# Design review: a helical minibinder for ribosomal protein bL12

A tryptophan, the only one in the target, was the most distinctive residue of this binding site on the large ribosomal subunit protein bL12 of Bdellovibrio bacteriovorus. The starting design, a three-helix minibinder of 72 residues, met it with its first and second helices. All structures and binding effects described here were computed, and none was measured.

Target sequence: MSLTNDQIVEALSAKTVLEIAELVKTLEEKWGVSAAAPVAAAAAGPAAAVEEKTAFDVILVDAGANKINVIKEVRGLTGLGLAEAKALVEAGNKAVKEGATKEDAEKIKKALEAAGAKVTVK

Starting binder sequence: SMEMAMALSILMAAAQVLRRKKVPKELARELRRRSEDIMLDILQQAAGSDEYRELERMADESARAWRDLVNQ

Structure prediction before any mutation:
Amino acid sequence: MSLTNDQIVEALSAKTVLEIAELVKTLEEKWGVSAAAPVAAAAAGPAAAVEEKTAFDVILVDAGANKINVIKEVRGLTGLGLAEAKALVEAGNKAVKEGATKEDAEKIKKALEAAGAKVTVK
Amino acid sequence: SMEMAMALSILMAAAQVLRRKKVPKELARELRRRSEDIMLDILQQAAGSDEYRELERMADESARAWRDLVNQ
Repeated sequence: MSLTNDQIVEALSAKTVLEIAELVKTLEEKWGVSAAAPVAAAAAGPAAAVEEKTAFDVILVDAGANKINVIKEVRGLTGLGLAEAKALVEAGNKAVKEGATKEDAEKIKKALEAAGAKVTVK
Repeated sequence: SMEMAMALSILMAAAQVLRRKKVPKELARELRRRSEDIMLDILQQAAGSDEYRELERMADESARAWRDLVNQ
């Protein structure tokens, strides 16, 4: 017998915020395998200034066959939430990065192409 | 599977309940990120199955609930 949404909400309403946070961690352990990449992330190395064209846009033309992997990459790249990143990926021909250096744009293009996407740098 | 659908339902309900409890924004953002990672992992595991479209719909609904929690 499956629980309805109302039954789940009722059960969770009796819990503290901490208990609900622990429930999310439990679900993460059961279902979330790839969260192991503990990147402090931060700003990658310094971008060297150049006198030539310094601003490139990375355009996601099409998500390809591996939409979920492309969405994951776009979330990391843009900071968008899942709904917004999914909409961007599904729309096609949308910039995922604007004003990147040539090196950054090519790195982003290669990462998205490795996930299966079709990408253009302009 | 039934377990995947239940997990997505639990994540959505958690966001709805937390919205009522006035949680700090930093915690809400952290739990949203973790929850969205779970949703994507479920969808990736369900890729190619007959259930995928329904699970994707449920994940979209859950993701909106988490967005609303953070942006309230």

Each variant carried one or more replacements in the binder and was compared with the running best from which it was made, initially the starting design.

## The target's N-terminal helices and Trp31

My read on Gln16Leu was no real difference in predicted affinity. In the binder's first helix, Gln16 only grazed target Asn5 and Val9, and leucine only grazed Val9. The position seemed too peripheral for a more hydrophobic side chain to matter.

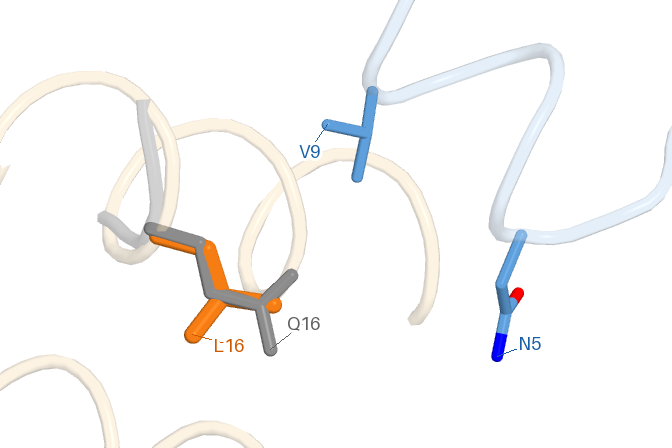
Gln16Leu, with the old side chain in gray, the new one in orange, and target Asn5 and Val9 in blue. Throughout, dashed lines are the polar contacts of just the one model drawn; a bond that most other predictions lack is treated as absent in the text.

For Ala7Gly, the computed binding call was essentially unchanged. The first-helix alanine rested on target Trp31, whereas glycine made only glancing contact with Trp31 and Leu27. Binder Glu3 meanwhile left Trp31 for a salt bridge with target Lys30, which may have offset the lost methyl group.

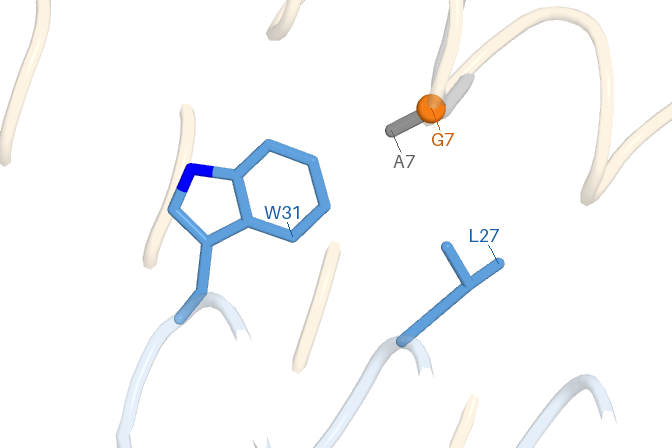
Ala7Gly beside target Leu27 and Trp31.

The Ile38Val variant brought no clear predicted gain or loss. From the second helix, both side chains packed against target Leu27, Glu28 and Trp31, so the shorter branched residue apparently sufficed.

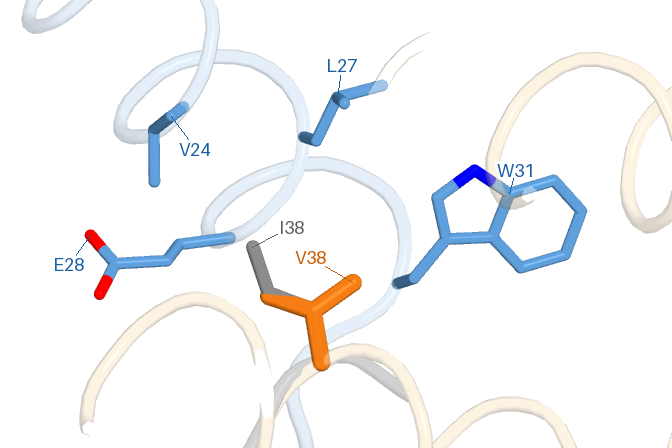
Ile38Val with target Val24, Leu27, Glu28 and Trp31.

Applied to the running best, Leu31Ala was predicted to disfavor binding. This second-helix leucine covered target Ala21 and Val24, while alanine scarcely reached Val24. The patch probably needed a longer nonpolar side chain to shield it from water.

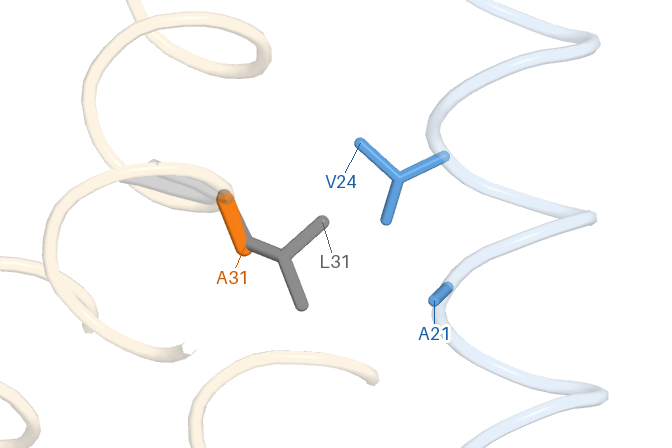
Leu31Ala opposite target Ala21 and Val24.

## Along the binder's first and second helices

I read Leu31Val+Asp37Tyr as a large loss in predicted affinity. In the running best, binder Leu31 lay against target Ala21 and Val24, and binder Asp37, on the same helix, formed a salt bridge with target Arg75. The variant could not be placed reliably on the target, so its contacts were unknown. Reduced packing, the missing charge or both could have been responsible.

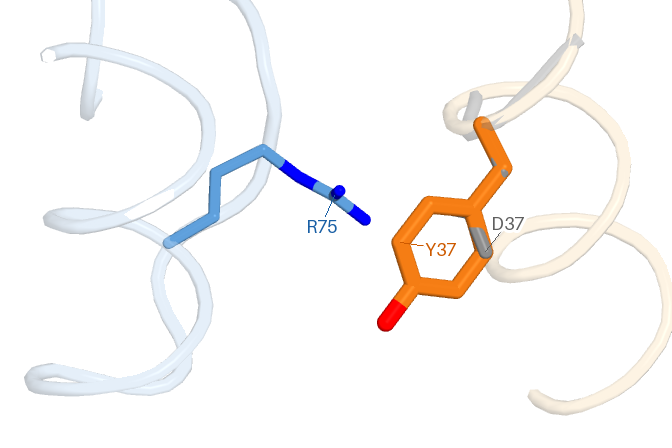
Asp37Tyr near target Arg75.

The call on Leu18Lys+Leu43Val was greatly weakened predicted binding. Binder Leu18, in the first helix, had packed against target Val17 and Ile20, and binder Leu43, in the second, against target Ile68. No dependable bound arrangement emerged for the variant. Putting a charge on one nonpolar patch and shortening the cover on another were both plausible costs, but they could not be separated.

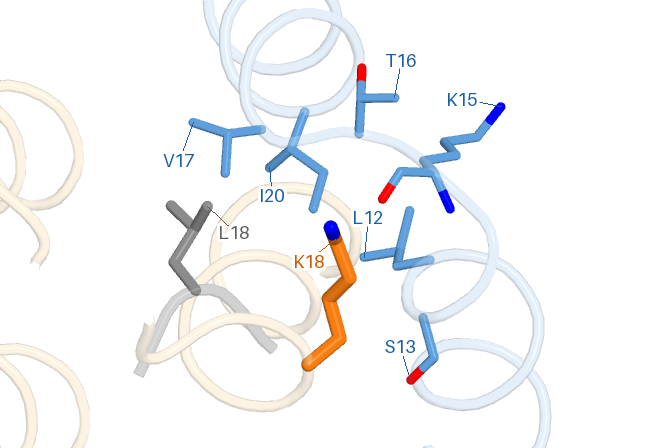
Leu18Lys, overlaid on the earlier design's pose, with target Leu12, Ser13, Lys15, Thr16, Val17 and Ile20.

The Ile10Thr variant was computed to bind about as well as the running best. Threonine kept this first-helix position against target Leu23 and Leu27 but gave up target Ile8, and binder Lys21 lost its hydrogen bond to the backbone of target Ser13. Threonine's methyl group may have preserved enough packing.

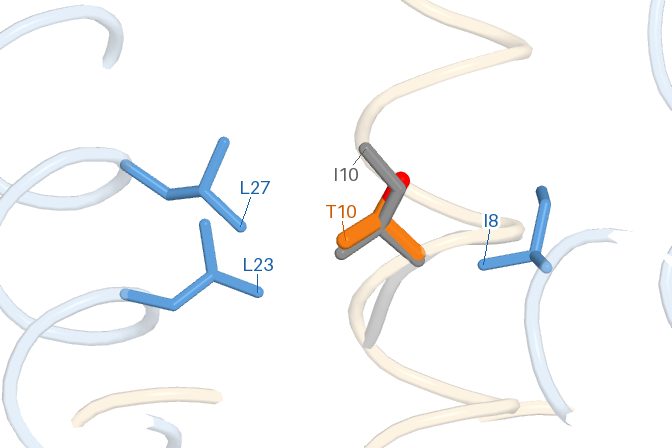
Ile10Thr among target Ile8, Leu23 and Leu27.

On the running best, Gln45Ile was modelled as binding-neutral. This second-helix position exchanged a hydrogen bond to the backbone of target Trp31 for packing against that residue, apparently an even trade.

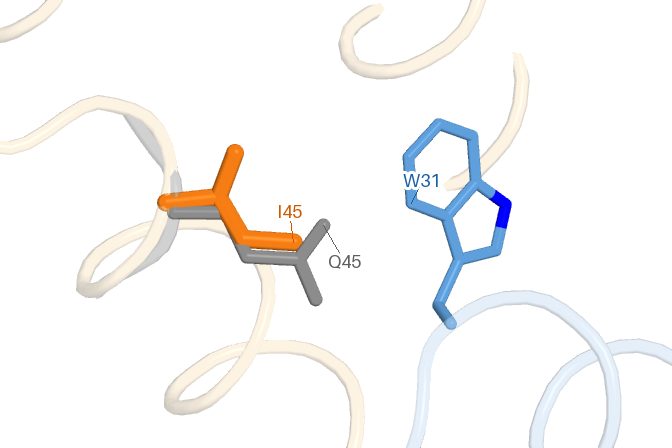
Gln45Ile next to target Trp31.

## The middle of the second helix

My reading of Leu40Lys was a loss in expected affinity. Binder Leu40 sat against target Ile68, Lys72, Arg75 and Leu82, whereas lysine held no consistent contact. Binder Glu36 also lost its salt bridge to Arg75. A positive charge probably suited neither the site's nonpolar residues nor its basic ones.

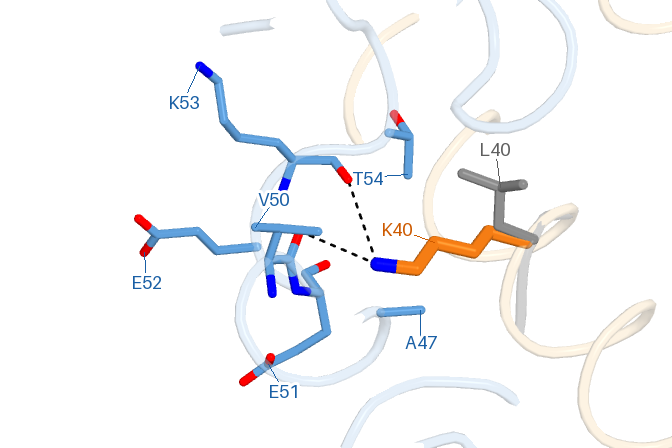
Leu40Lys, with the old binder overlaid on the new pose, near target Ala47, Val50, Glu51, Glu52, Lys53 and Thr54.

For Ile38Tyr, the call was weaker modelled binding. Tyrosine still packed against target Leu27 and Trp31 and added a hydrogen bond to the Leu27 backbone, but it gave up target Glu28. Binder Met4 lost its packing on Trp31, and binder Asp41 its contacts with target Gly32 and Val33. Since valine had been tolerated, the bulky ring probably unsettled its neighbors.

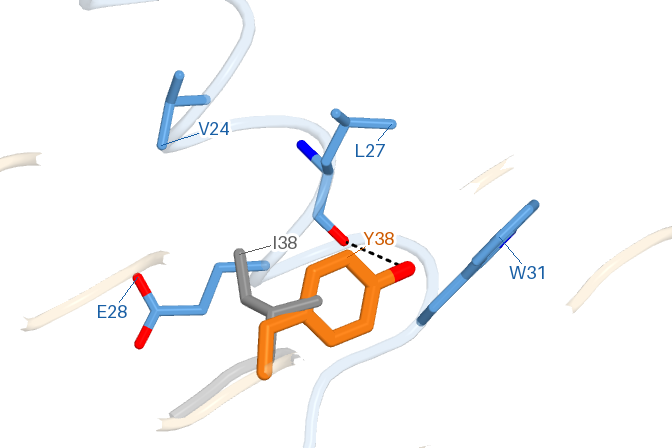
Ile38Tyr with target Val24, Leu27, Glu28 and Trp31.

The Leu40Val variant was a keeper, predicted to bind better, and became the running best. Valine retained target Ile68, Lys72 and Leu82 but no longer packed against Arg75. Binder Gln44 gained packing on Lys72, while binder Asp41 lost its hydrogen bond to target Val33. A compact nonpolar residue may have fitted more comfortably, although the contacts alone did not explain the gain.

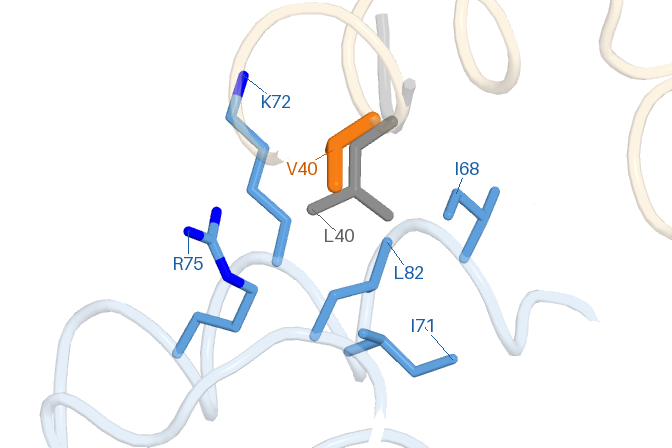
Leu40Val among target Ile68, Ile71, Lys72, Arg75 and Leu82.

## The first loop and the charged flank

Applied to the new running best, Val17His+Lys21Leu disfavored binding in the prediction. Binder Val17, late in the first helix, had packed against target Val9, Leu12, Ser13 and Ile20. Histidine lost Val9 but hydrogen-bonded to the target backbone at Leu12, Ser13 and Lys15. In the adjoining loop, Leu21 kept contact with target Val17 but could not make lysine's bonds to the Ser13 and Lys15 backbone. The new polar contacts seemingly did not repay these losses, though neither replacement was tested alone.

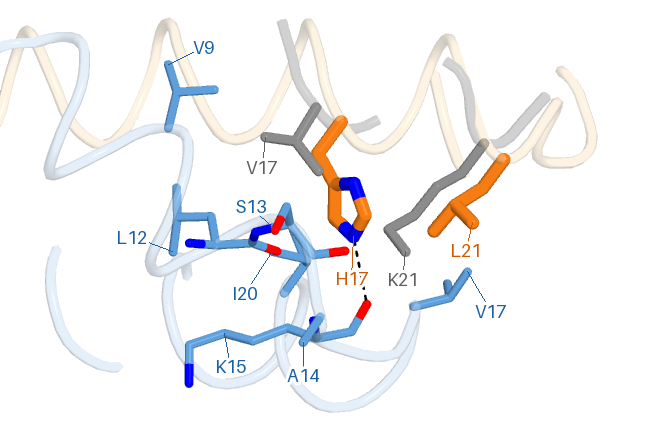
Val17His+Lys21Leu with target Val9, Leu12, Ser13, Ala14, Lys15, Val17 and Ile20.

I read Arg32Asn+Glu56Ser as a loss in computed affinity. On the second helix, Arg32 had formed a salt bridge with target Glu84, and asparagine found no lasting partner. On the third, Glu56 had paired with target Lys67 and Lys86, and serine offered only a hydrogen bond to Lys86. Lost charge pairing was the likely cause, with each position's share unresolved.

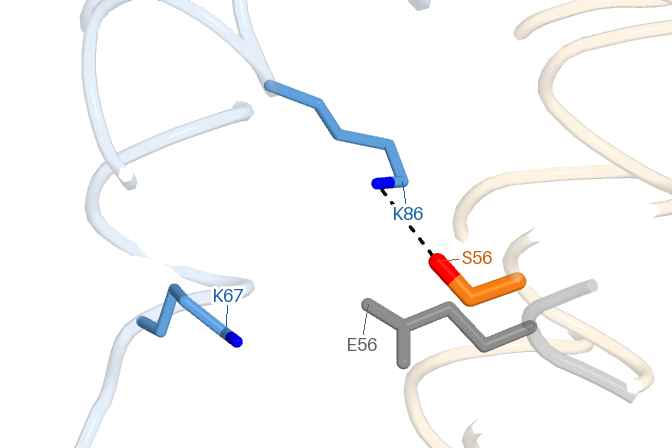
Glu56Ser near target Lys67 and Lys86.

## Around target Val33 and Arg75

The binding call on Asp41Trp was a predicted improvement, and it was carried forward with Leu40Val. The second-helix aspartate gave up a salt bridge to target Lys72, and tryptophan packed against target Trp31 and Val33. Binder Ile38 also gained contact with Val33. Burying nonpolar surface under the broad ring probably outweighed the lost charge pair.

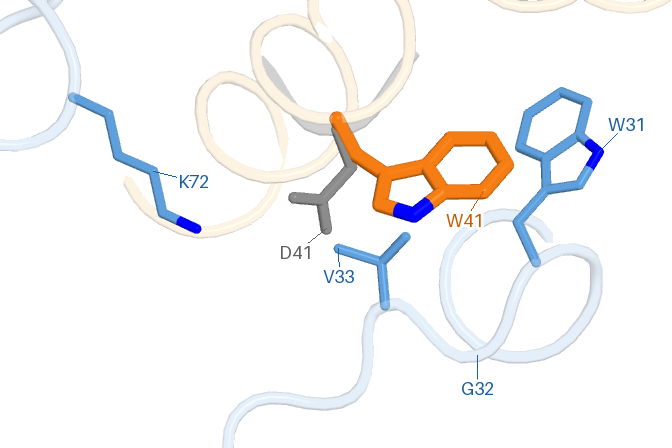
Asp41Trp with target Trp31, Gly32, Val33 and Lys72.

The Met4Arg+Arg33Trp variant was expected to bind better and was kept as the running best. In the first helix, Met4 by then only brushed target Trp31, and arginine made no stable contact. In the second, Arg33 had skimmed target Ala35 and Arg75, whereas tryptophan lay against target Arg75 and Gly79 and hydrogen-bonded to Arg75 through its own backbone. The contacts pointed toward Trp33, which also removed a positive charge near Arg75, but no variant isolated its effect.

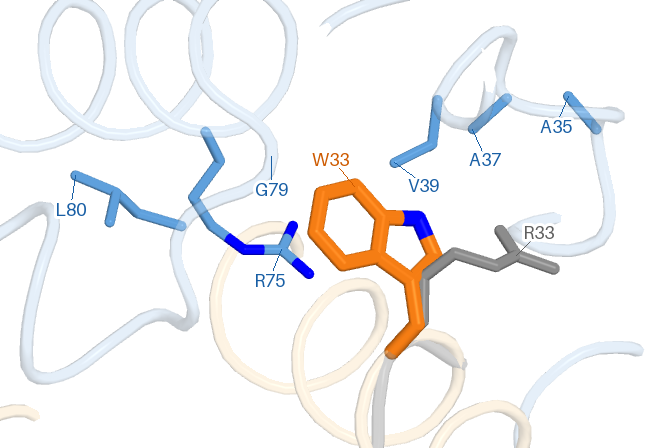
Arg33Trp with target Ala35, Ala37, Val39, Arg75, Gly79 and Leu80.

## The Asn5 edge and the Lys72 patch

Added to the running best, Gln16Tyr was predicted to be binding-neutral. Glutamine's faint contacts with target Asn5 and Val9 gave way to no persistent contact, although binder Ser9 gained a hydrogen bond to Asn5. As with leucine, position 16 appeared to contribute little.

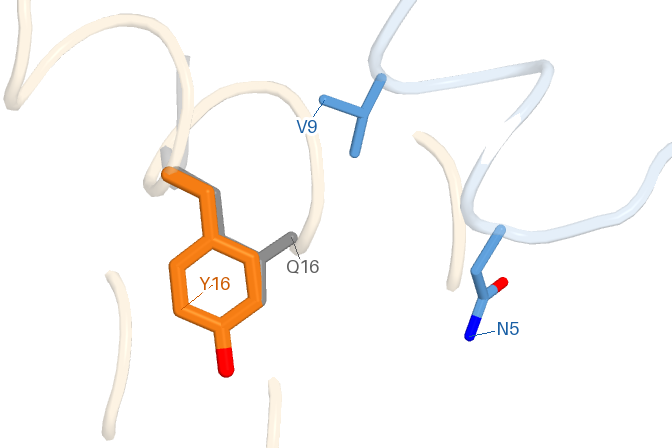
Gln16Tyr near target Asn5 and Val9.

My read on Val40Glu was a large loss in predicted affinity. Glutamate kept target Lys72 and Leu82 and even formed a salt bridge with target Arg75, but both it and binder Gln44 lost packing against target Ile68. With lysine also disfavored here, the likely problem was the cost of partly burying a charge of either sign.

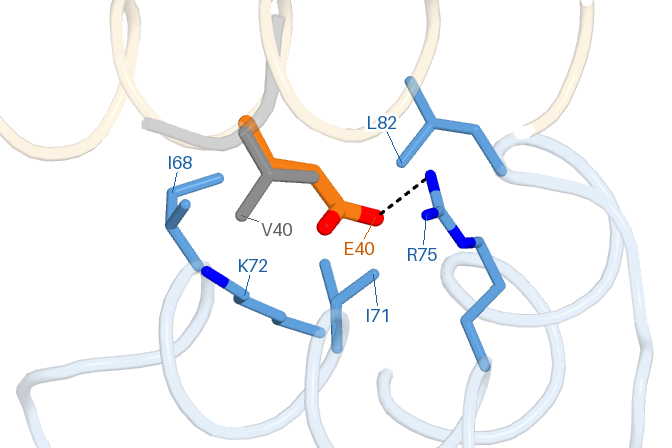
Val40Glu among target Ile68, Ile71, Lys72, Arg75 and Leu82.

For Gln44Glu+Arg67Asp, the computed call was much weaker binding. Second-helix Gln44 had packed against target Ile68 and hydrogen-bonded to target Asn69, while glutamate paired with target Lys72 instead. Third-helix Arg67 had lightly touched target Ala83 and Glu84. Aspartate put a like charge beside Glu84, and binder Arg32 lost its salt bridge to that residue. Repulsion and the lost glutamine contacts could each have contributed.

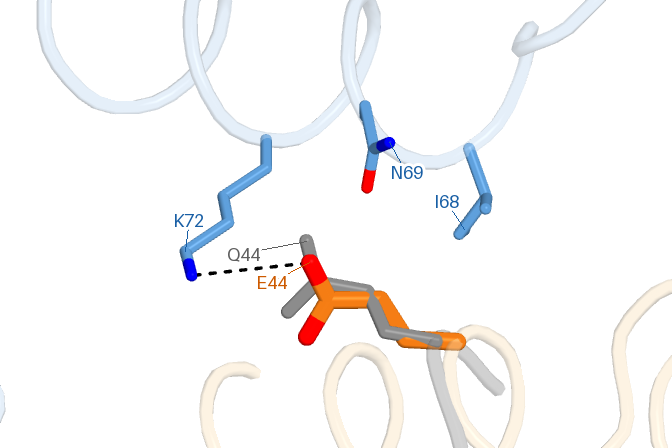
Gln44Glu beside target Ile68, Asn69 and Lys72.

The Ala13Trp variant showed no real gain or loss in modelled binding and was not retained. In the first helix, tryptophan kept alanine's contacts with target Ile8 and Val9 and added target Asn5. Binder Val17 lost Val9, however, perhaps cancelling the benefit.

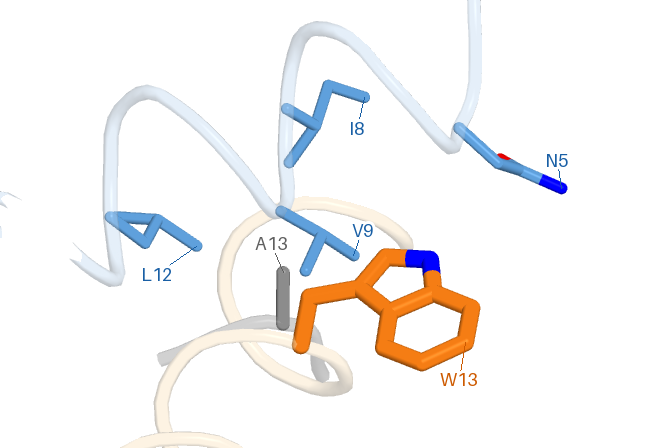
Ala13Trp with target Asn5, Ile8, Val9 and Leu12.

## The whole interface

The best design overall was Met4Arg+Arg33Trp+Leu40Val+Asp41Trp. It was predicted to bind far better than the starting design, and its interface was modelled with confidence.

Final binder sequence: SMERAMALSILMAAAQVLRRKKVPKELARELRWRSEDIMVWILQQAAGSDEYRELERMADESARAWRDLVNQ

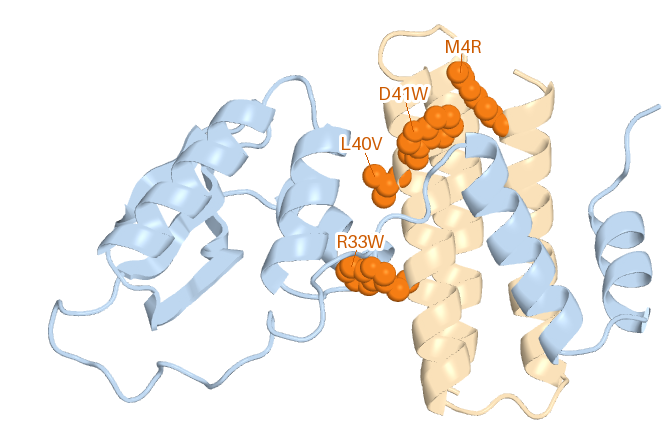
The final complex, with the target in pale blue, the binder in pale orange, and side chains that differ from the start as orange spheres.

The predictions favored a binder whose second helix carried nonpolar side chains toward both target Trp31 and the patch around target Ile68 and Leu82. Binder position 40 did best with a compact valine, position 38 with isoleucine or valine, and position 31 with leucine. Tryptophan was favored at 41, against target Trp31 and Val33, and at 33, against target Arg75, though the latter was tested only alongside Met4Arg.

On the less specific evidence of paired replacements, the predictions also favored keeping the binder's nonpolar Val17, Leu18 and Leu43, its hydrogen-bonding Lys21 and Gln44, and its salt-bridging Arg32, Asp37 and Glu56. Binder positions 7, 10, 13, 16 and 45 tolerated the replacements tried without benefiting. The changes to avoid, as modelled, were a charge at 40, a bulky ring at 38, truncation at 31 and, more tentatively, a charge at 18 or an acid beside target Glu84.